# Reading a nanobody interface on a DUF1499 domain, one mutation at a time

One tryptophan stands out in this site: it is the only one there, and a binder lysine reaches its backbone. Around it, the target offers strands that mix greasy residues with charged ones, plus loop residues rich in polar groups. The target is a DUF1499 domain-containing protein from an unclassified Acidobacteriota, and the sequence may be one domain of it. The binder is a nanobody, a single antibody domain that makes contact through three loops, CDR1 to CDR3.

Structures and binding outcomes alike are computed here; nothing has been measured in a laboratory.

Target sequence: MNSKATRLALLLLALGAIWAATAWPRINDVQTGRTPEYPDLRVHEYAASPEKVAQAIKDVLGRLPGWTLVGAGQGSAGHAIQALHETGFFVLKEEITIQIRREGGRTRVSVRSRSQTGPWDLGQNARNIRELLAALDAQVSS

Starting nanobody: DVQLVESGGGLVQPGGSLRLSCAASESIVSKSYMAWYRQGPGEQRELVAVITISGSTFYADSVKGRFTISRDNAKNMVYLLMSNLRPEDTAVYYCNRLKKGPWGQGTQVTVSS

This is the structural model for those sequences.
Amino acid sequence: MNSKATRLALLLLALGAIWAATAWPRINDVQTGRTPEYPDLRVHEYAASPEKVAQAIKDVLGRLPGWTLVGAGQGSAGHAIQALHETGFFVLKEEITIQIRREGGRTRVSVRSRSQTGPWDLGQNARNIRELLAALDAQVSS
Amino acid sequence: DVQLVESGGGLVQPGGSLRLSCAASESIVSKSYMAWYRQGPGEQRELVAVITISGSTFYADSVKGRFTISRDNAKNMVYLLMSNLRPEDTAVYYCNRLKKGPWGQGTQVTVSS
Repeated sequence: MNSKATRLALLLLALGAIWAATAWPRINDVQTGRTPEYPDLRVHEYAASPEKVAQAIKDVLGRLPGWTLVGAGQGSAGHAIQALHETGFFVLKEEITIQIRREGGRTRVSVRSRSQTGPWDLGQNARNIRELLAALDAQVSS
Repeated sequence: DVQLVESGGGLVQPGGSLRLSCAASESIVSKSYMAWYRQGPGEQRELVAVITISGSTFYADSVKGRFTISRDNAKNMVYLLMSNLRPEDTAVYYCNRLKKGPWGQGTQVTVSS
């Protein structure tokens, strides 16, 4: 490998490293409506009752690969569902808390996804929230 | 391959207590979601308790408030303290990483008056 090809390869590696370092915020705890690094991740609202939305979330969790429902409860503030997520690739593991509350005749769903390890999630917590809420929107809106 | 050996089961009266132990053949307890499952006669295996890497714990509704999962990372051990036992807790108890196989032999817990 000549010196010009070596310099080009090193430049491309450096550009790739810069892109990777800027592709995702260096955080590991993401919550809808509370994480300014992800302004697109907002609380979702549904016309369906909190009970119907909670059941839809449990159904979605049963279908999504890598997700495990580990707890569900109901209190004066509404329903709470806890789940765990892991991928085989990168071995990333997250704890997810889902809050379901009735407000103003609508059901509001807030999702928090936080990493079990490390200070940087490589975007995984945001991907978790997007995946869950997209599947929930499809399930409830139909 | 990871081997998991459960122990500490036995016969106990209703209201009694038992502490189950799980020994893993490799250092995986600190790096994994660890879980206890149980399988009663003619039933499917069900998740009973989970401990996460960060130490958060989760329980099936049927055991919440009565069972406690814990671990010792240095010894590569997971425990299940079962108190106020009921006849419906009668099952073979298994330890594993969450949603993983293979399964060990389990340890029999029998709650009988």

Numbering simply runs along each chain, not by an antibody scheme. In the starting model, binder residues Y33 (CDR1), T52, I53, S54, S56 and F58 (CDR2), and L98, K99 and K100 (CDR3) hold the target. The tryptophan is W67. Each round mutates the parent, meaning the best design so far.

## 1. Positions 50 and 53

Is the variant with V to Y at position 50 and I to Y at position 53, both in CDR2, a poorer binder of the target than the parent?

Prediction: yes, a far poorer binder, so the parent stays. In the parent, V50 only grazes target residues V70 and L84, while I53 rests against K93, Q116 and T117 and its backbone hydrogen-bonds to Q116. With both tyrosines, the model offers no trustworthy placement. The added bulk may be hard to fit, but the round cannot say which tyrosine matters more.

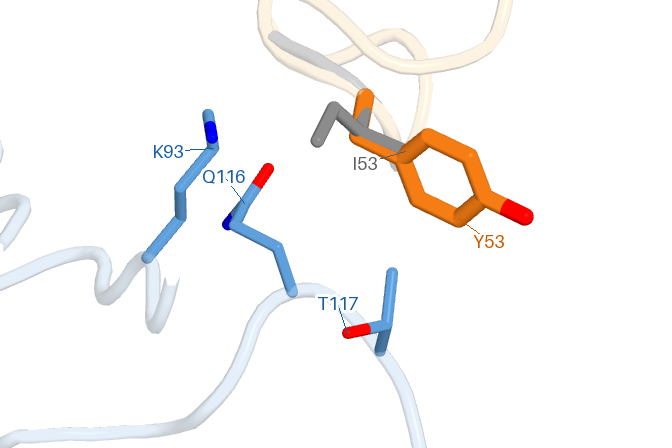
I53Y laid onto the parent's pose, with the old side chain in gray, the new one in orange and target residues K93, Q116 and T117 in blue. Throughout, dashed lines are the polar contacts of just the one model drawn; the text counts only contacts that most of the models share.

## 2. Position 33

Relative to the parent, is the variant with Y to R at position 33, in CDR1, a tighter or a looser binder?

Prediction: far looser, and the parent stays. Y33 lies against target L84, K93 and Q116, and its side chain hydrogen-bonds to the backbone of H85 and E94. For R33 no dependable pose emerges. Arginine swaps an aromatic ring for a flexible charged chain, probably a poor exchange beside greasy L84.

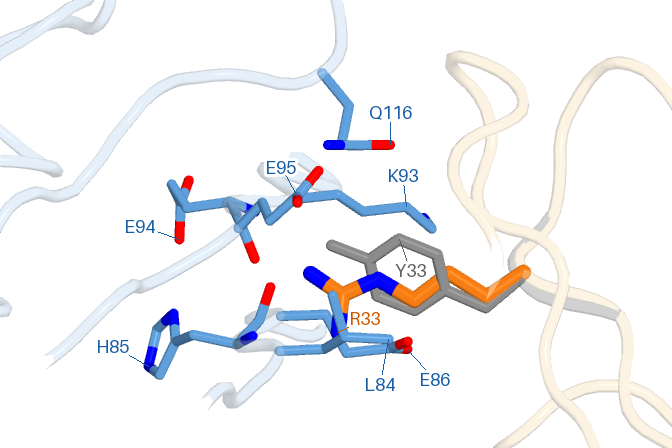
Y33R laid onto the parent's pose, near target residues L84, K93, E94 and Q116.

## 3. Position 58

Does the variant with F to W at position 58, in CDR2, improve binding to the target compared with the parent?

Prediction: no, binding declines sharply, and the parent stays. F58 nestles against target V70, Q82 and E95. Tryptophan is also aromatic, but the model cannot place it with confidence. Its larger size is the likeliest difficulty.

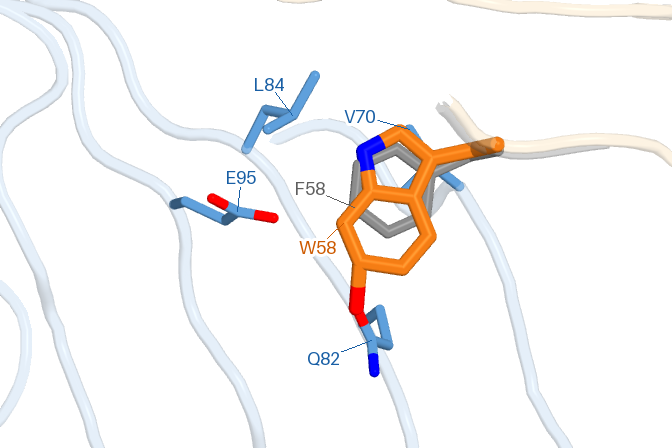
F58W beside target residues V70, Q82, L84 and E95.

## 4. Positions 50 and 98

What is the binding consequence of combining V to L at position 50, in CDR2, with L to N at position 98, in CDR3?

Prediction: strongly reduced binding; the parent stays. V50 has only light contact with target V70 and L84, whereas L98 sits firmly against T68 and L84. The double variant has no convincing pose. Polar asparagine is probably a weaker partner for L84 than leucine, though the change at position 50 may share the blame.

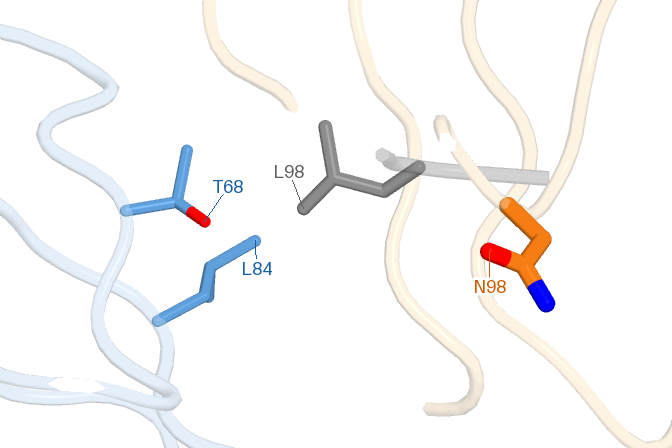
L98N laid onto the parent's pose, next to target residues T68 and L84.

## 5. Position 99

Is the variant with K to A at position 99, in CDR3, a poorer binder of the target than the parent?

Prediction: yes, much poorer, so the parent is kept. The side chain of K99 hydrogen-bonds to the backbone of W67 and lies along T68. Alanine leaves the model without a reliable pose. As the only mutation here, it points to the lysine itself: alanine is too short and has no polar group to replace that hydrogen bond.

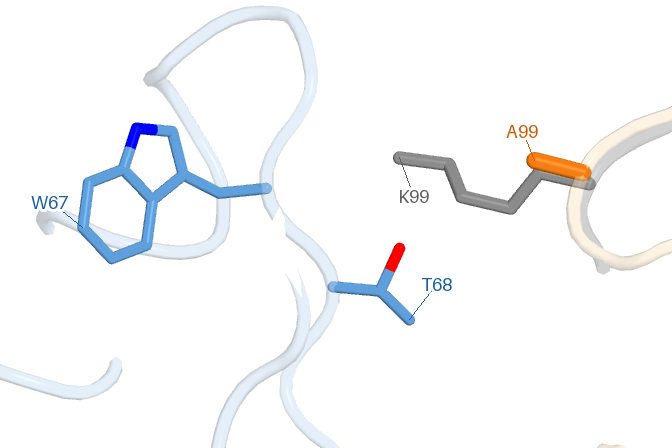
K99A laid onto the parent's pose, near target residues W67 and T68.

## 6. Positions 54 and 56

Relative to the parent, is the variant with S to R at both position 54 and position 56, in CDR2, a tighter or a looser binder?

Prediction: tighter, and this variant becomes the parent. S54 offered only a backbone hydrogen bond to Q116. R54 keeps it, rests against Q116 and adds a side-chain hydrogen bond to the backbone of S115, although it sits near the like-charged R114. At position 56, serine's hydrogen bond to E95 gives way to arginine's salt bridge with the same residue. Pairing opposite charges at E95 plausibly helps, but the two arginines were not tested apart.

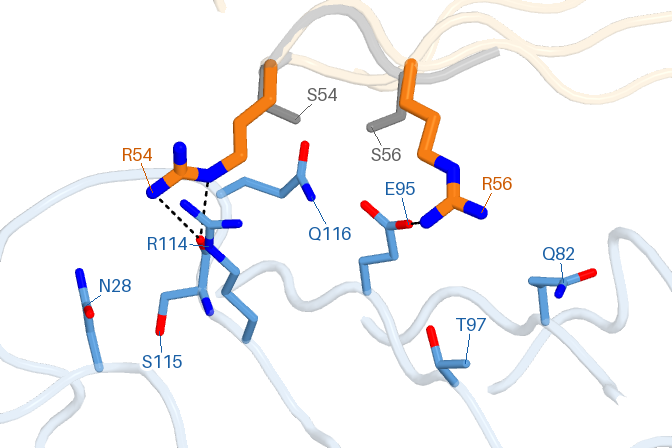
S54R and S56R near target residues E95, R114, S115 and Q116.

## 7. Position 33 again

Does the variant with Y to L at position 33 improve binding compared with the new parent?

Prediction: no, binding declines, and the parent stays. L33 still touches target L84, K93 and Q116, but loses Y33's contact with E86 and its hydrogen bonds to the backbone of H85 and E94. Leucine is greasy enough for L84, so the missing aromatic ring is a reasonable suspect.

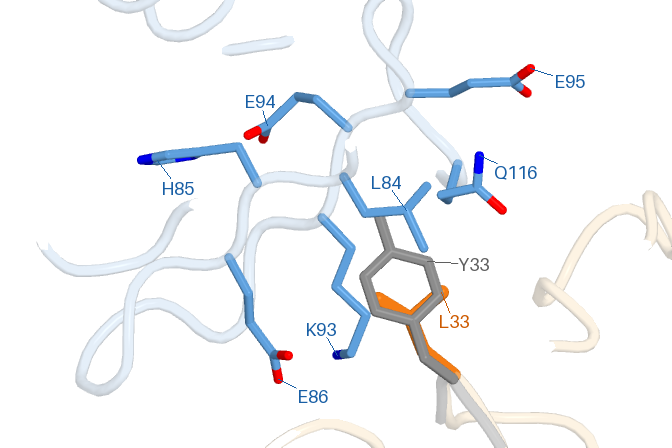
Y33L near target residues L84, E86, K93 and Q116.

## 8. Position 100

What is the binding consequence of changing K to L at position 100, in CDR3?

Prediction: essentially unaltered binding, so the parent is retained. K100 forms a salt bridge with target E86; L100 finds no lasting contact at all. Losing a charge pair without visible cost suggests that this one adds little overall, perhaps because a salt bridge must repay the water stripped from both charges.

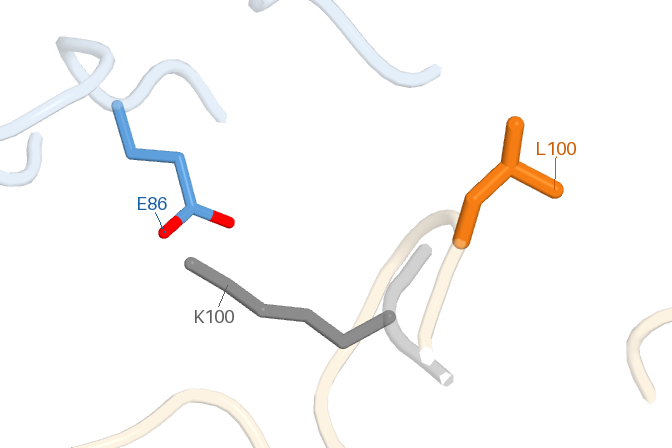
K100L near target residue E86.

## 9. Positions 52 and 56

Is the variant with T to S at position 52 and R to G at position 56, both in CDR2, a poorer binder than the parent?

Prediction: yes, far poorer, and the parent stays. T52 touches L84 and hydrogen-bonds to Q116, while R56 holds E95 through a salt bridge. The variant yields no pose worth trusting. Glycine has no side chain with which to answer E95, which may be the larger loss, since serine keeps threonine's hydroxyl. The pair was not separated, however.

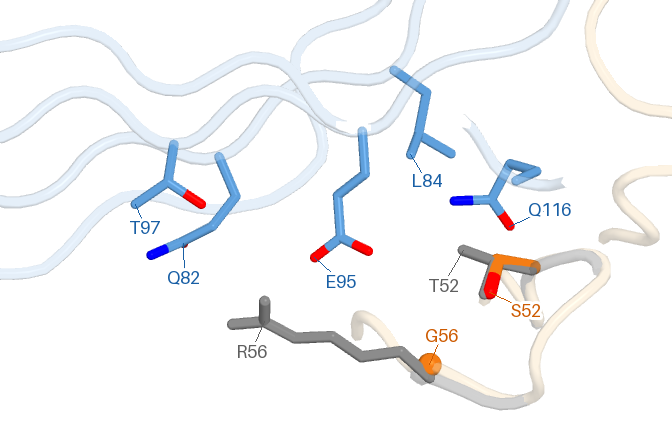
T52S and R56G laid onto the parent's pose, near target residues L84, E95 and Q116.

## 10. Positions 32 and 100

Relative to the parent, is the variant with S to N at position 32, in CDR1, and K to R at position 100, in CDR3, a tighter or a looser binder?

Prediction: tighter, and it becomes the parent. N32 has the same slight contact with target K93 that S32 had. R100 keeps the salt bridge with E86 and gains contact with F90, while lying close to like-charged K93. The contact with F90 may contribute, but the gain belongs to the pair.

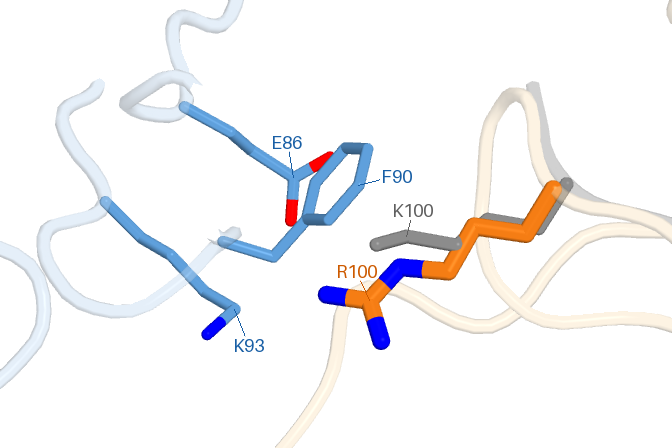
K100R near target residues E86, F90 and K93.

## 11. Positions 58 and 59

Does the variant with F to Y at position 58 and Y to K at position 59, both in CDR2, improve binding compared with the parent?

Prediction: no, binding is on a par, so the parent is kept. Y58 holds F58's contacts with V70 and Q82 and adds contact and a hydrogen bond with E95. K59, like Y59, only brushes V70, and the binder's K99 gains a hydrogen bond to T68. These extra contacts bring no predicted benefit, and the model does not show why.

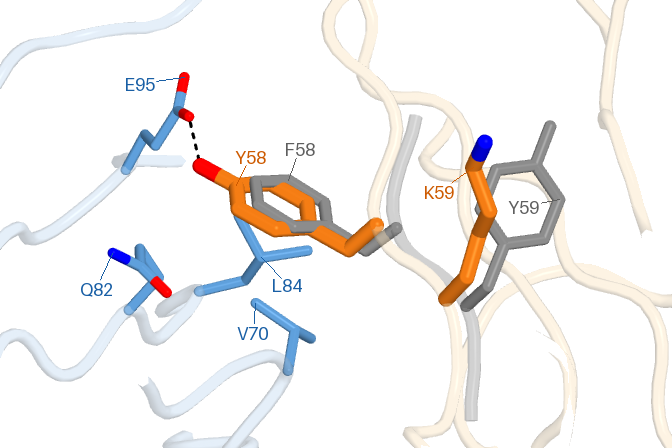
F58Y and Y59K near target residues V70, Q82 and E95.

## 12. Positions 54 and 100

What is the binding consequence of combining R to D at position 54, in CDR2, with R to I at position 100, in CDR3?

Prediction: severely reduced binding; the parent stays. R54 hydrogen-bonds to the backbone of S115 and Q116, and R100 pairs with E86 and touches F90. The variant has no credible pose. Aspartate might have been expected to suit nearby R114, but it is shorter than arginine and may not replace its reach. Either mutation could contribute.

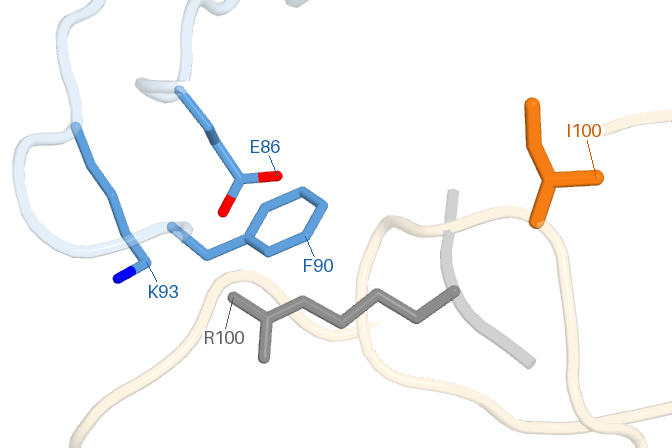
R100I laid onto the parent's pose, near target residues E86, F90 and K93.

## 13. Position 33, with a negative charge

Is the variant with Y to D at position 33 a poorer binder of the target than the parent?

Prediction: yes, a far poorer binder, and the parent stays. D33 keeps contact with L84 and gains a hydrogen bond to Q116, but gives up E86, K93 and the hydrogen bond to the backbone of E94. Nearby, T52 trades its hydrogen bond with Q116 for one with E95, and R54's backbone loses its own to Q116. A small charged group is probably a poor stand-in for a ring against L84.

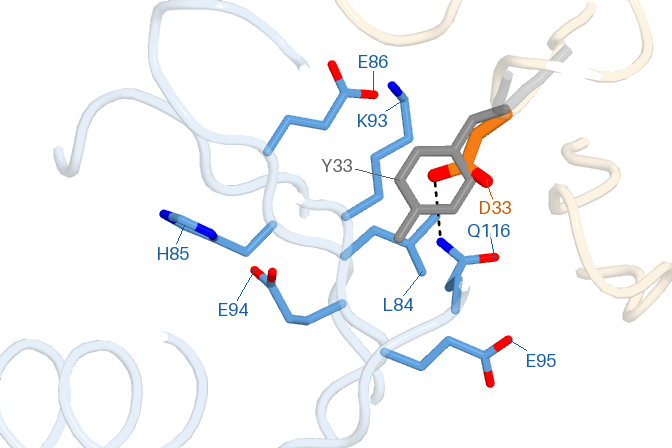
Y33D near target residues L84, E86, K93, E94 and Q116.

## 14. Positions 58 and 98

Relative to the parent, is the variant with F to L at position 58, in CDR2, and L to F at position 98, in CDR3, a tighter or a looser binder?

Prediction: far looser, so the parent is kept. F58 covers V70 and Q82; L98 covers T68 and L84. Once their side chains are exchanged, no secure pose remains. Both sites stay greasy, so shape and size are the likelier problem, without showing which site suffers more.

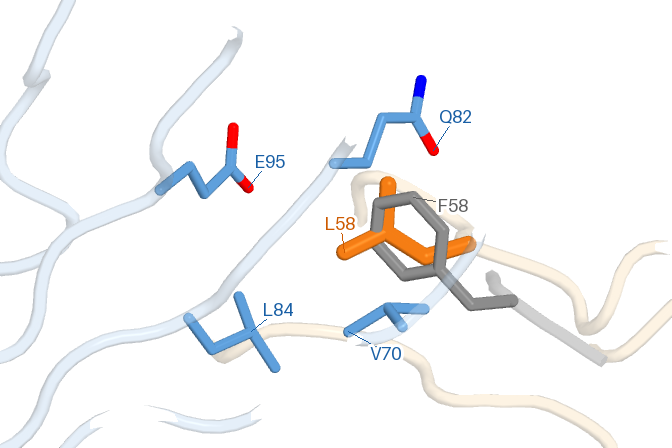
F58L near target residues V70, Q82, L84 and E95.

## 15. Position 33, without the hydroxyl

Does the variant with Y to F at position 33 improve binding compared with the parent?

Prediction: yes, binding improves, and this variant becomes the parent. F33 keeps every side-chain neighbor of Y33, namely L84, E86, K93 and Q116, and drops only the hydrogen bond to the backbone of E94. The ring seems to matter more than the hydroxyl, which may cost more to strip of water than its hydrogen bond returns.

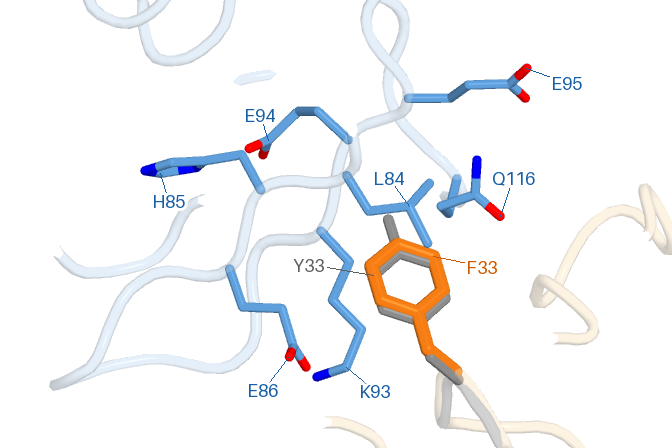
Y33F near target residues L84, E86, K93, E94 and Q116.

## The design that comes out ahead

The last variant is the overall best, predicted to bind far better than the starting nanobody. It carries S32N, Y33F, S54R, S56R and K100R.

Final nanobody: DVQLVESGGGLVQPGGSLRLSCAASESIVSKNFMAWYRQGPGEQRELVAVITIRGRTFYADSVKGRFTISRDNAKNMVYLLMSNLRPEDTAVYYCNRLKRGPWGQGTQVTVSS

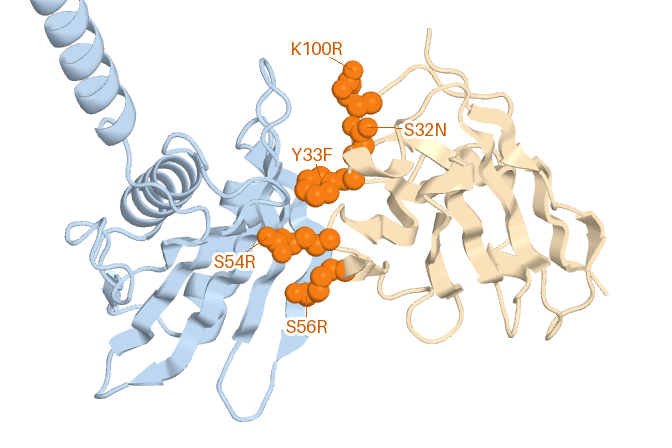
The whole final complex, with the target in pale blue, the binder in pale orange and the side chains that differ from the start as orange spheres.

## What this target wants from a binder

The predictions favor an aromatic, uncharged side chain at position 33, against L84, E86, K93 and Q116. Phenylalanine does best there, tyrosine next; leucine is worse, and arginine and aspartate are far worse.

Position 58 favors a phenylalanine-sized ring over V70 and Q82. Tyrosine appears tolerated, though it was tested alongside a second mutation, while tryptophan looks too large. At position 98, leucine suits T68 and L84; asparagine and phenylalanine both appeared in failing pairs, so the case against each is suggestive only.

Position 99 wants a lysine that can reach the backbone of W67. Position 56 favors a positive charge facing E95, and position 54 a long arginine reaching S115, although both lessons rest on paired mutations. T52 and I53 are best left alone, on similarly shared evidence. Position 100 is more forgiving: leucine matched lysine, and arginine arrived with a gain it shares with S32N.

What to avoid, then, is charge at position 33, excess bulk at position 58 and a shortened side chain at position 99. More contacts do not guarantee a better prediction, either: a hydrogen bond gained at position 58 brought no benefit, and one lost at position 33 came with an improvement.